Researcher: The target is an archaeal ferredoxin: MSDPIWIVRDYERCTGCRRCELACSIHHDGWMWPEASRVRIFMPFPGVEVPHLCAQCDDYPCVESCPVDALSIDEKTTAVIVDRDACTSCGLCIKACPGDVPTLHPGDNKANICDLCDGDPECVKVCTEAKYDALRLVHERMSKNRKLFARDPIDVAKDLAVKLFGEKGEEVI

The starting minibinder is: QFFKEFDDEILRSIWNYHGHDITMKVEPDDDDGFIASINVDGRGESQRVKLHKDEDKKRDLIDVFADLWHELIYQ

Here is the predicted structure of the unmutated complex.
């Protein structure tokens, strides 16, 4: 049994360039389609950028919420996999996620959840190639901190703005 | 796949930023090149690009749009 794979995010390194969104949508959908990307940059203003994507939590509330069993856990990566034919577009997986990370894909309205690109995430590759290293692939069993990334991105942005700019930073969010 | 988007001339690319829709386009140029542009509400930045017909093209184009996005946000 392989260790869980997940993507750690270092919010202070993110520049908001959106390379990750383009790489993700090209990989999954065949063209540059930021709305379809499973990683999405939340940027309330330049200088505060939050790459928002699946936390790869270990309790899988999205999977447990699915009434038709369209969501499963990949044995290799522990990523959530969506059976798009079985999905009924009900949105319960979105409500079950503490970070509201899953979306409904703009093309077919099916659940749209990061699958870690079968262990070789394109978003990490382009972030690394650009030298930002805001997204990094981790092969660690230490997973209790992963759930902390399952947060509303506006709350993450407020914390980040305070860290970067002091208490004044939160006032502009 | 990736080359199909150039044959269609328009990417399906909309970002929402502060209530504005942002459109990305790649269009052929007369000299076998491409013009990449990013537009919000009819205002935009554009850049002529030389694109290879292979996998390097997707990396080049990603960087082009990242640069155009930066120019749009910080103009």
């Amino acid at each position: 049994m392989s260790d869980p794979i997940w993507i750690v995010r270092d919010y202070e390194r993110c520049t908001g360039c959106r390379r990750c969104e383009l790489a993700c949508s090209i990989h999954h959908d065949g063209w540059m389609w930021p709305e379809a990307s499973r990683v999405r940059i939340f940027m309330p203003f330049p200088g505060v950028e939050v790459p928002h994507l699946c936390a790869q939590c270990d309790d899988y509330p999205c999977v447990e919420s699915c009434p038709v069993d369209a969501l499963s856990i990949d044995e290799k990566t522990t990523a959530v996999i969506v059976d798009r034919d079985a999905c009924t577009s009900c949105g319960l997986c979105i409500k079950a996620c503490p970070g509201d990370v899953p979306t409904l894909h703009p093309g077919d309205n099916k659940a749209n959840i990061c699958d870690l690109c079968d262990g070789d995430p394109e978003c990490v590759k382009v972030c690394t190639e650009a030298k930002y290293d805001a997204l990094r692939l981790v092969h660690e069993r230490m997973s209790k901190n992963r759930k902390l990334f399952a947060r509303d991105p506006i709350d993450v942005a407020k914390d980040l703005a305070v860290k970067l700019f002091g208490e004044k930073g939160e006032e502009v969010i | 796949q990736f080359f199909k988007e150039f044959d269609d001339e328009i990417l399906r690319s909309i970002w929402n930023y502060h209530g504005h829709d942002i459109t990305m386009k790649v269009e052929p140029d007369d000299d076998d090149g491409f013009i990449a542009s990013i537009n919000v509400d009819g205002r935009g930045e554009s850049q002529r690009v030389k694109l290879h017909k292979d996998e390097d093209k997707k990396r080049d184009l990603i960087d082009v749009f990242a640069d155009l996005w930066h120019e749009l946000i910080y103009q």

Nothing here is measured; all structures and effects on binding are computed predictions.

The first step is I to V at position 14, where the binder's first strand grazes target E35. What would you expect?

Modeller: Expect roughly unchanged binding, so the starting design remains the template, the best so far. V14 makes no lasting target contact, suggesting that the lost methyl group contributes little.

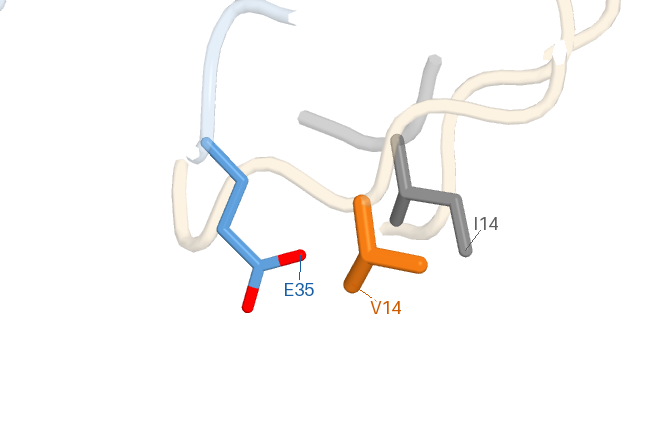
I to V at position 14 beside target E35, with the old side chain gray, the new one orange and target residues blue. Only one of the repeated predictions is pictured each time, with dashes for its possible hydrogen bonds; some don't hold up in repeat predictions, and the text doesn't count them.

Researcher: Binder loop residue E5 rests on target W31, and helix residue D63 forms a salt bridge with target R19. How do E to R at position 5 and D to Q at position 63 alter the interaction?

Modeller: The predicted interaction is essentially unaltered, and neither substitution is kept. R5 still rests on W31 and Q63 hydrogen-bonds to R19, so both seem to fill the old roles.

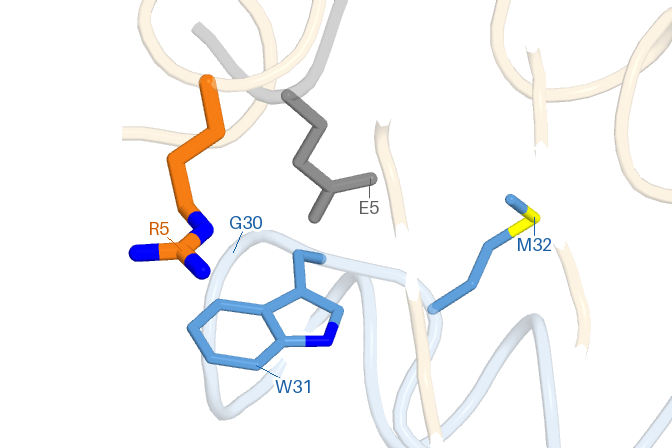
E to R at position 5, with target G30, W31 and M32.

Researcher: In the binder's helix, R59 pairs with target E122 and E129, and L61 touches target M32. W69 hydrogen-bonds to the target's G16 backbone and lies against C17, R18 and M43. With R to F at position 59, L to K at position 61 and W to N at position 69, does the binder hold on as well?

Modeller: No, it is predicted to hold on far less well, and the template stays. No reliable binding arrangement emerges. Losing salt bridges and nonpolar surface could both matter, but the effects cannot be separated.

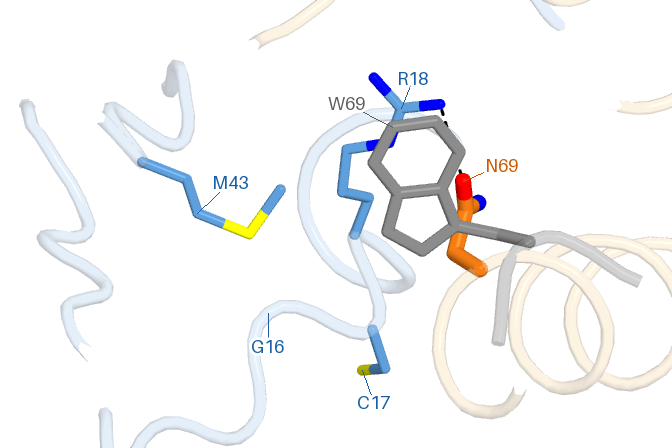
W to N at position 69, with target G16, C17, R18 and M43.

Researcher: Binder helix residue F65 leans on target M32. Does F to K at position 65 make a better binder?

Modeller: No, a much worse one in the prediction, so it is dropped. The variant cannot be placed confidently on the target. A charged lysine probably suits this nonpolar spot poorly.

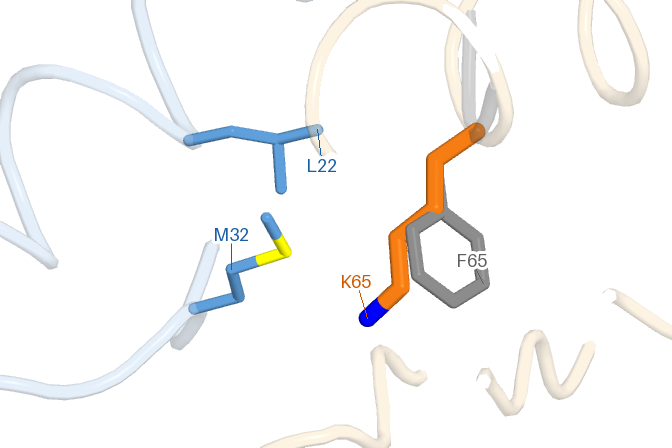
F to K at position 65, with target L22 and M32.

Researcher: What would you expect from D to N at position 63 alone, replacing the aspartate paired with target R19?

Modeller: Expect stronger binding, probably; this becomes the template. N63 hydrogen-bonds to R19, while binder D67, a helical turn away, takes up the salt bridge. Binder A66 also gains contact with target C17. The neutral amide may let the arginine engage both helix positions.

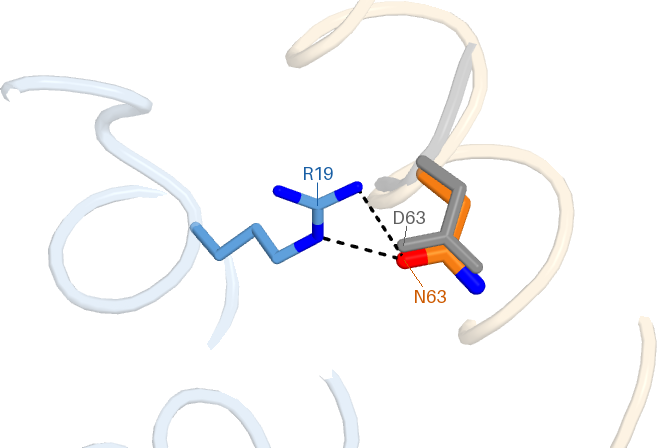
D to N at position 63, with target R19.

Researcher: Binder Q1, at the terminus, and N16, in the first strand, lack steady target contacts, while W69 meets target G16, C17 and R18. How do Q to K at position 1, N to K at position 16 and W to E at position 69 alter the interaction?

Modeller: The modelled interaction is greatly diminished, and none is kept. E69 forms a salt bridge with target R18, K16 brushes target E35 and K1 stays free. Binder M24 loses target L22 and P34. Possibly a charge pair cannot replace tryptophan's broad surface, though the lysines may contribute.

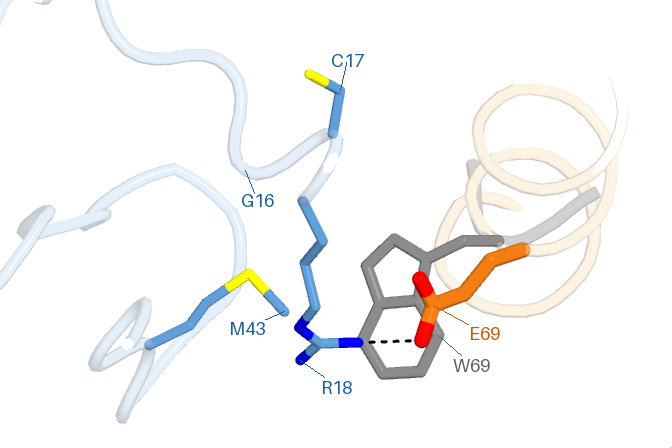
W to E at position 69, with target G16, C17, R18 and M43.

Researcher: In the binder's opening loop, F2 touches target W31 and M32, and F3 skims target G30 and W31. Strand residue N16 has no steady partner. With F to L at position 2, F to W at position 3 and N to Q at position 16, does it hold on as well?

Modeller: Yes, about as well by prediction, and the template is unchanged. L2 and W3 make no lasting contact, and Q16 only grazes target E35. The loop's aromatic contacts appear dispensable.

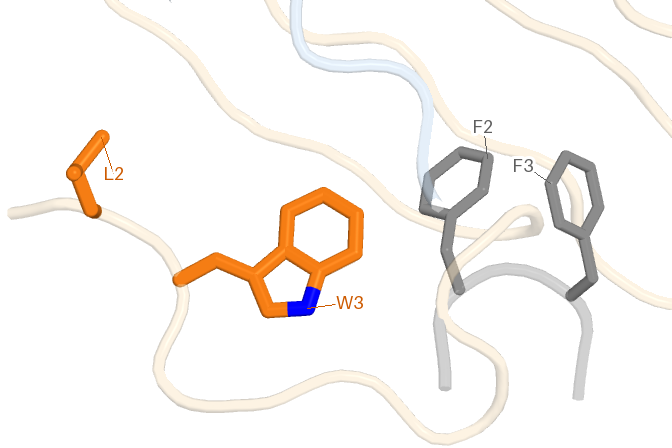
F to L at position 2 and F to W at position 3, with the old binder laid onto the new pose and no target residue near enough to draw.

Researcher: Binder strand residue Y17 skims target R18, I41 and F42. In the helix, I62 sits against target R19, L22, A23 and I26, and A66 against target C17 and R19. Do Y to E at position 17, I to V at position 62 and A to T at position 66 make a better binder?

Modeller: No, the predicted binder is far worse, and all are discarded. E17 gains salt bridges to target R18 and R40, and T66 keeps alanine's partners. However, V62 no longer reaches A23 or I26, and binder N63 and D67 lose their bonds to R19. The losses along the helix probably outweigh the new charge pairs.

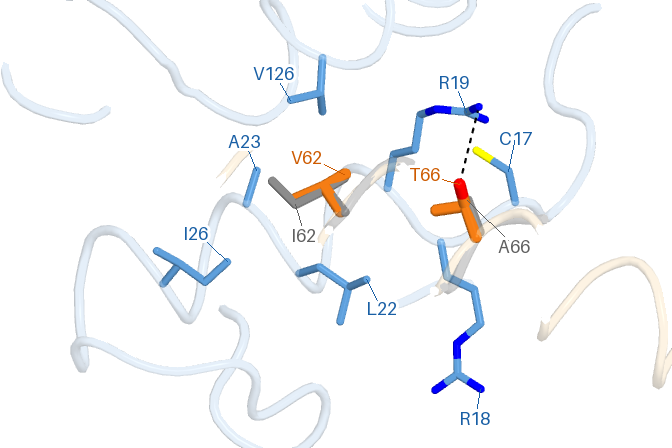
I to V at position 62 and A to T at position 66, with target residues including C17, R19, L22, A23 and I26.

Researcher: Binder F2 touches target W31 and M32, while strand residue W15 and loop residue H18 only graze target E35 and M43, respectively. What would you expect from F to L at position 2, W to M at position 15 and H to Q at position 18?

Modeller: Expect stronger binding; all three enter the template. L2 keeps W31, M15 lies along target W33, P34 and E35, and Q18 hydrogen-bonds to target R18 and the I41 backbone. Binder Y17 also settles against target E21, P34 and E35. Flexible methionine and polar glutamine may seat the strand better, although neither is tried alone.

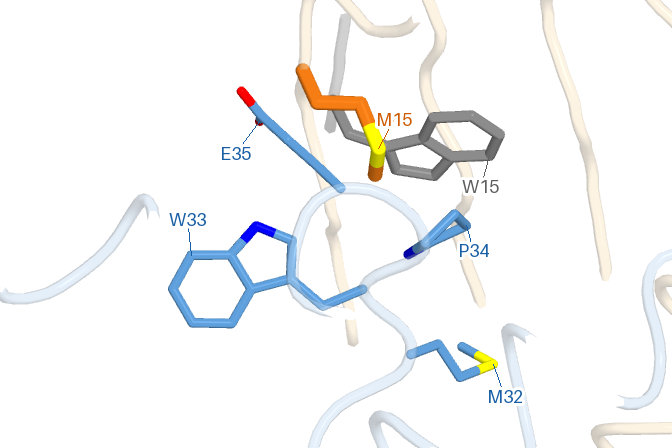
W to M at position 15, with target M32, W33, P34 and E35.

Researcher: Binder strand residue R12 brushes target W31. N63 hydrogen-bonds to target R19, and A66 sits against that same arginine. How do R to F at position 12, N to E at position 63 and A to Y at position 66 alter the interaction?

Modeller: The computed interaction is sharply diminished, so the template stands. There is no dependable pose to inspect. Tyrosine might crowd a space sized for alanine, and glutamate might upset the arrangement around R19.

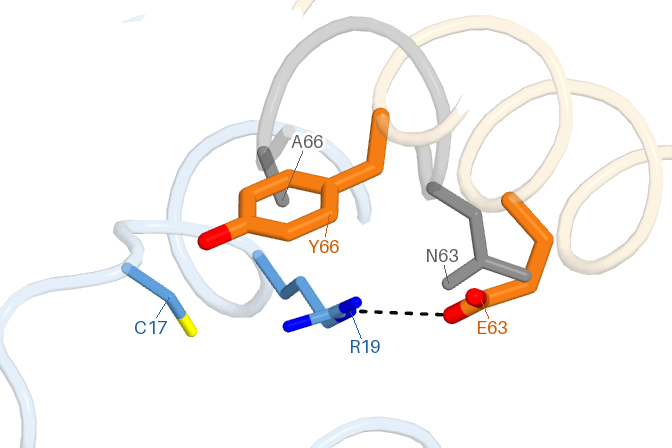
A to Y at position 66 and N to E at position 63, with target C17 and R19.

Researcher: V26, in the binder's second strand, has no steady target contact. With V to D at position 26, does the binder hold on as well?

Modeller: No, its predicted hold is far weaker, and valine stays. No convincing complex emerges, and target contacts do not explain why. Aspartate, charged and poorly suited to strands, may destabilize the binder's own fold.

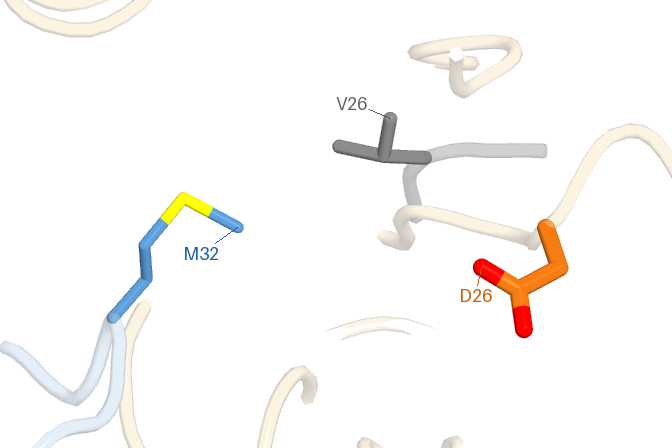
V to D at position 26, with the variant laid onto the template's pose and target M32 drawn.

Researcher: Along the binder's helix, K57 has no steady partner, K58 touches target I26 and F65 touches target M32. Do K to I at position 57, K to E at position 58 and F to I at position 65 make a better binder?

Modeller: No, a worse one as modelled, so the set is dropped. E58 retains I26, I65 reaches target L22 as well as M32, and I57 stays free. The binder shifts, and its S13 loses target W31 and a hydrogen bond to the M32 backbone. That rearrangement may be the cost, but its cause is not isolated.

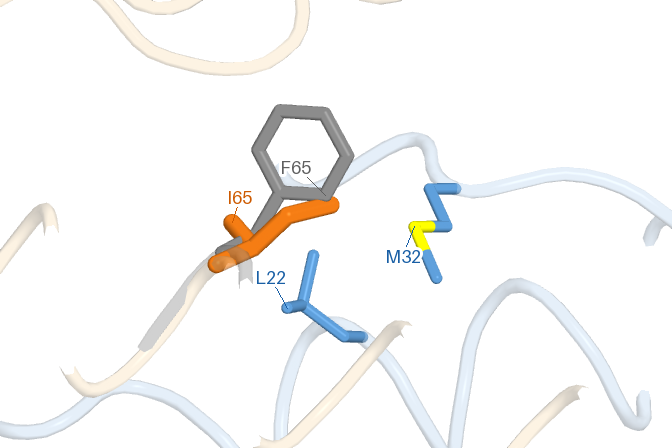
F to I at position 65, with target L22 and M32.

Researcher: Binder A66 rests on target R19, and W69 meets target G16, C17 and R18. What would you expect from A to M at position 66 and W to E at position 69?

Modeller: Expect much weaker binding; neither is carried forward. The binder's placement becomes uncertain. Added bulk at 66, loss of the large ring at 69, or both could unseat the helix.

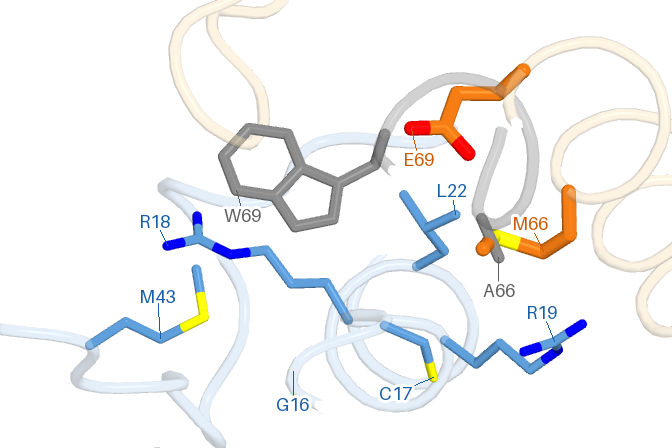
A to M at position 66 and W to E at position 69, with target G16, C17, R18, R19, L22 and M43.

Researcher: Binder R59 forms salt bridges with target E122 and E129 and touches V126, while L61 skims target M32. How do R to M at position 59 and L to R at position 61 alter the interaction?

Modeller: The predicted interaction is diminished, and the template stays. M59 keeps V126 but cannot form salt bridges, and R61 only skims M32. Binder K58 pairs with E122 instead, apparently without making up for the arginine lost from this acidic patch.

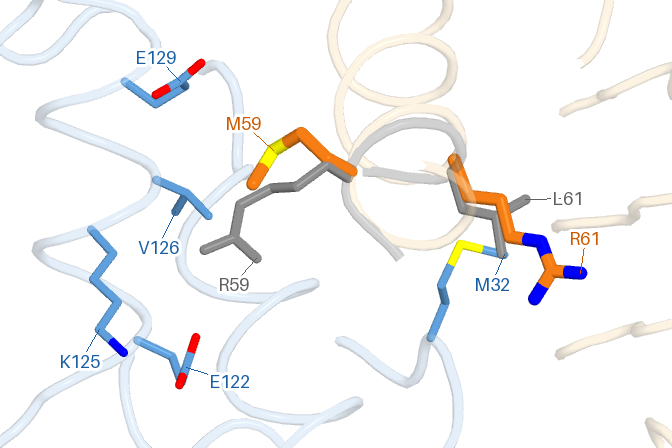
R to M at position 59 and L to R at position 61, with target M32, E122, K125, V126 and E129.

Researcher: Binder N16 grazes target E35. M24, in the second strand, touches target L22, M32 and P34, and F65 also meets M32. With N to R at position 16, M to T at position 24 and F to Q at position 65, does it hold on as well?

Modeller: No, it is expected to hold on far less well, and none is retained. R16 still grazes E35 and Q65 meets M32, but T24 loses steady contact. More polar side chains at 24 and 65 probably cover this hydrophobic patch poorly.

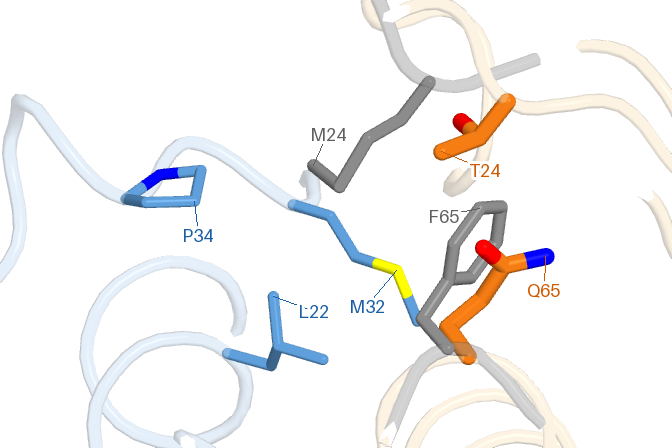
F to Q at position 65 and M to T at position 24, with target L22, M32 and P34.

Researcher: L11, in the binder's first strand, lies against target W31, and F65 against target M32. Do L to Y at position 11 and F to I at position 65 make a better binder?

Modeller: Yes, by prediction they do, and both join the template. Y11 offers W31 an aromatic partner, and I65 touches target L22 and M32. Binder W69 gains target P34, and binder H70 meets target C17 and hydrogen-bonds to the T15 backbone. The helix may sit better, but I65 also appears in a weaker variant, so any benefit seems to depend on the accompanying substitutions.

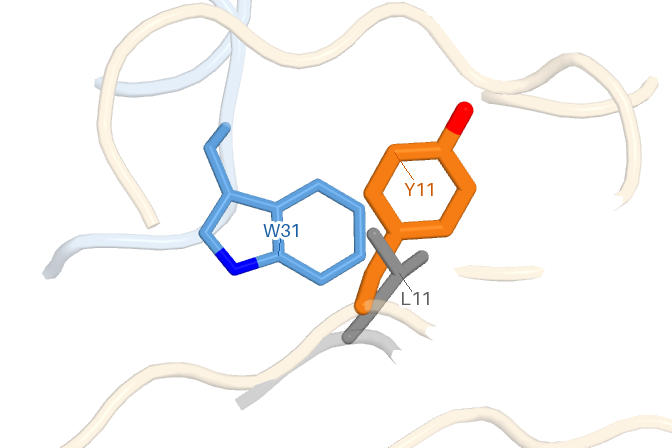
L to Y at position 11, with target W31.

Researcher: Which design is best overall?

Modeller: This latest template, carrying L2, Y11, M15, Q18, N63 and I65. It has a confidently modelled interface and is predicted to bind far better than the start: QLFKEFDDEIYRSIMNYQGHDITMKVEPDDDDGFIASINVDGRGESQRVKLHKDEDKKRDLINVIADLWHELIYQ

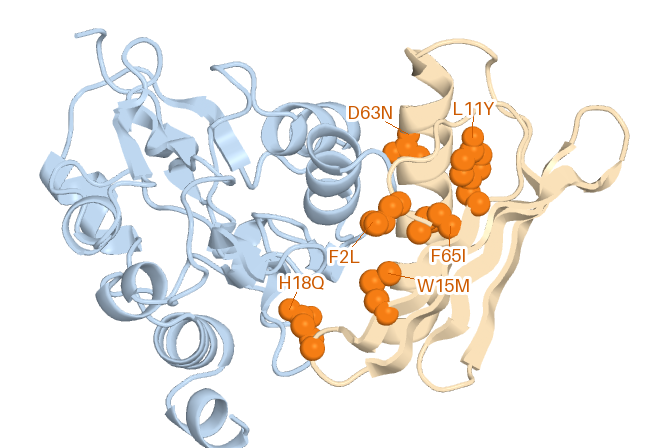
The final complex, with the target pale blue, the binder pale orange and side chains that differ from the start as orange spheres.

Researcher: What does this target want from a binder?

Modeller: The predictions favor nonpolar side chains at binder positions 24, 62 and 65, covering the target patch around L22, I26, M32 and P34. Along the helix, they favor R59 facing target E122 and E129, neutral N63 with acidic D67 at target R19, a small residue at 66 and tryptophan at 69. On the strand side, Y11, M15 and Y17 cover the target stretch from W31 to E35, and loop residue Q18 adds hydrogen bonds.

They disfavor lysine at 65 and aspartate at 26. Less certainly, because these substitutions come in groups, they argue against enlarging 66, shortening 24 or 62, removing the charge at 59, or trading W69's ring for a smaller polar group, even one that gains a salt bridge.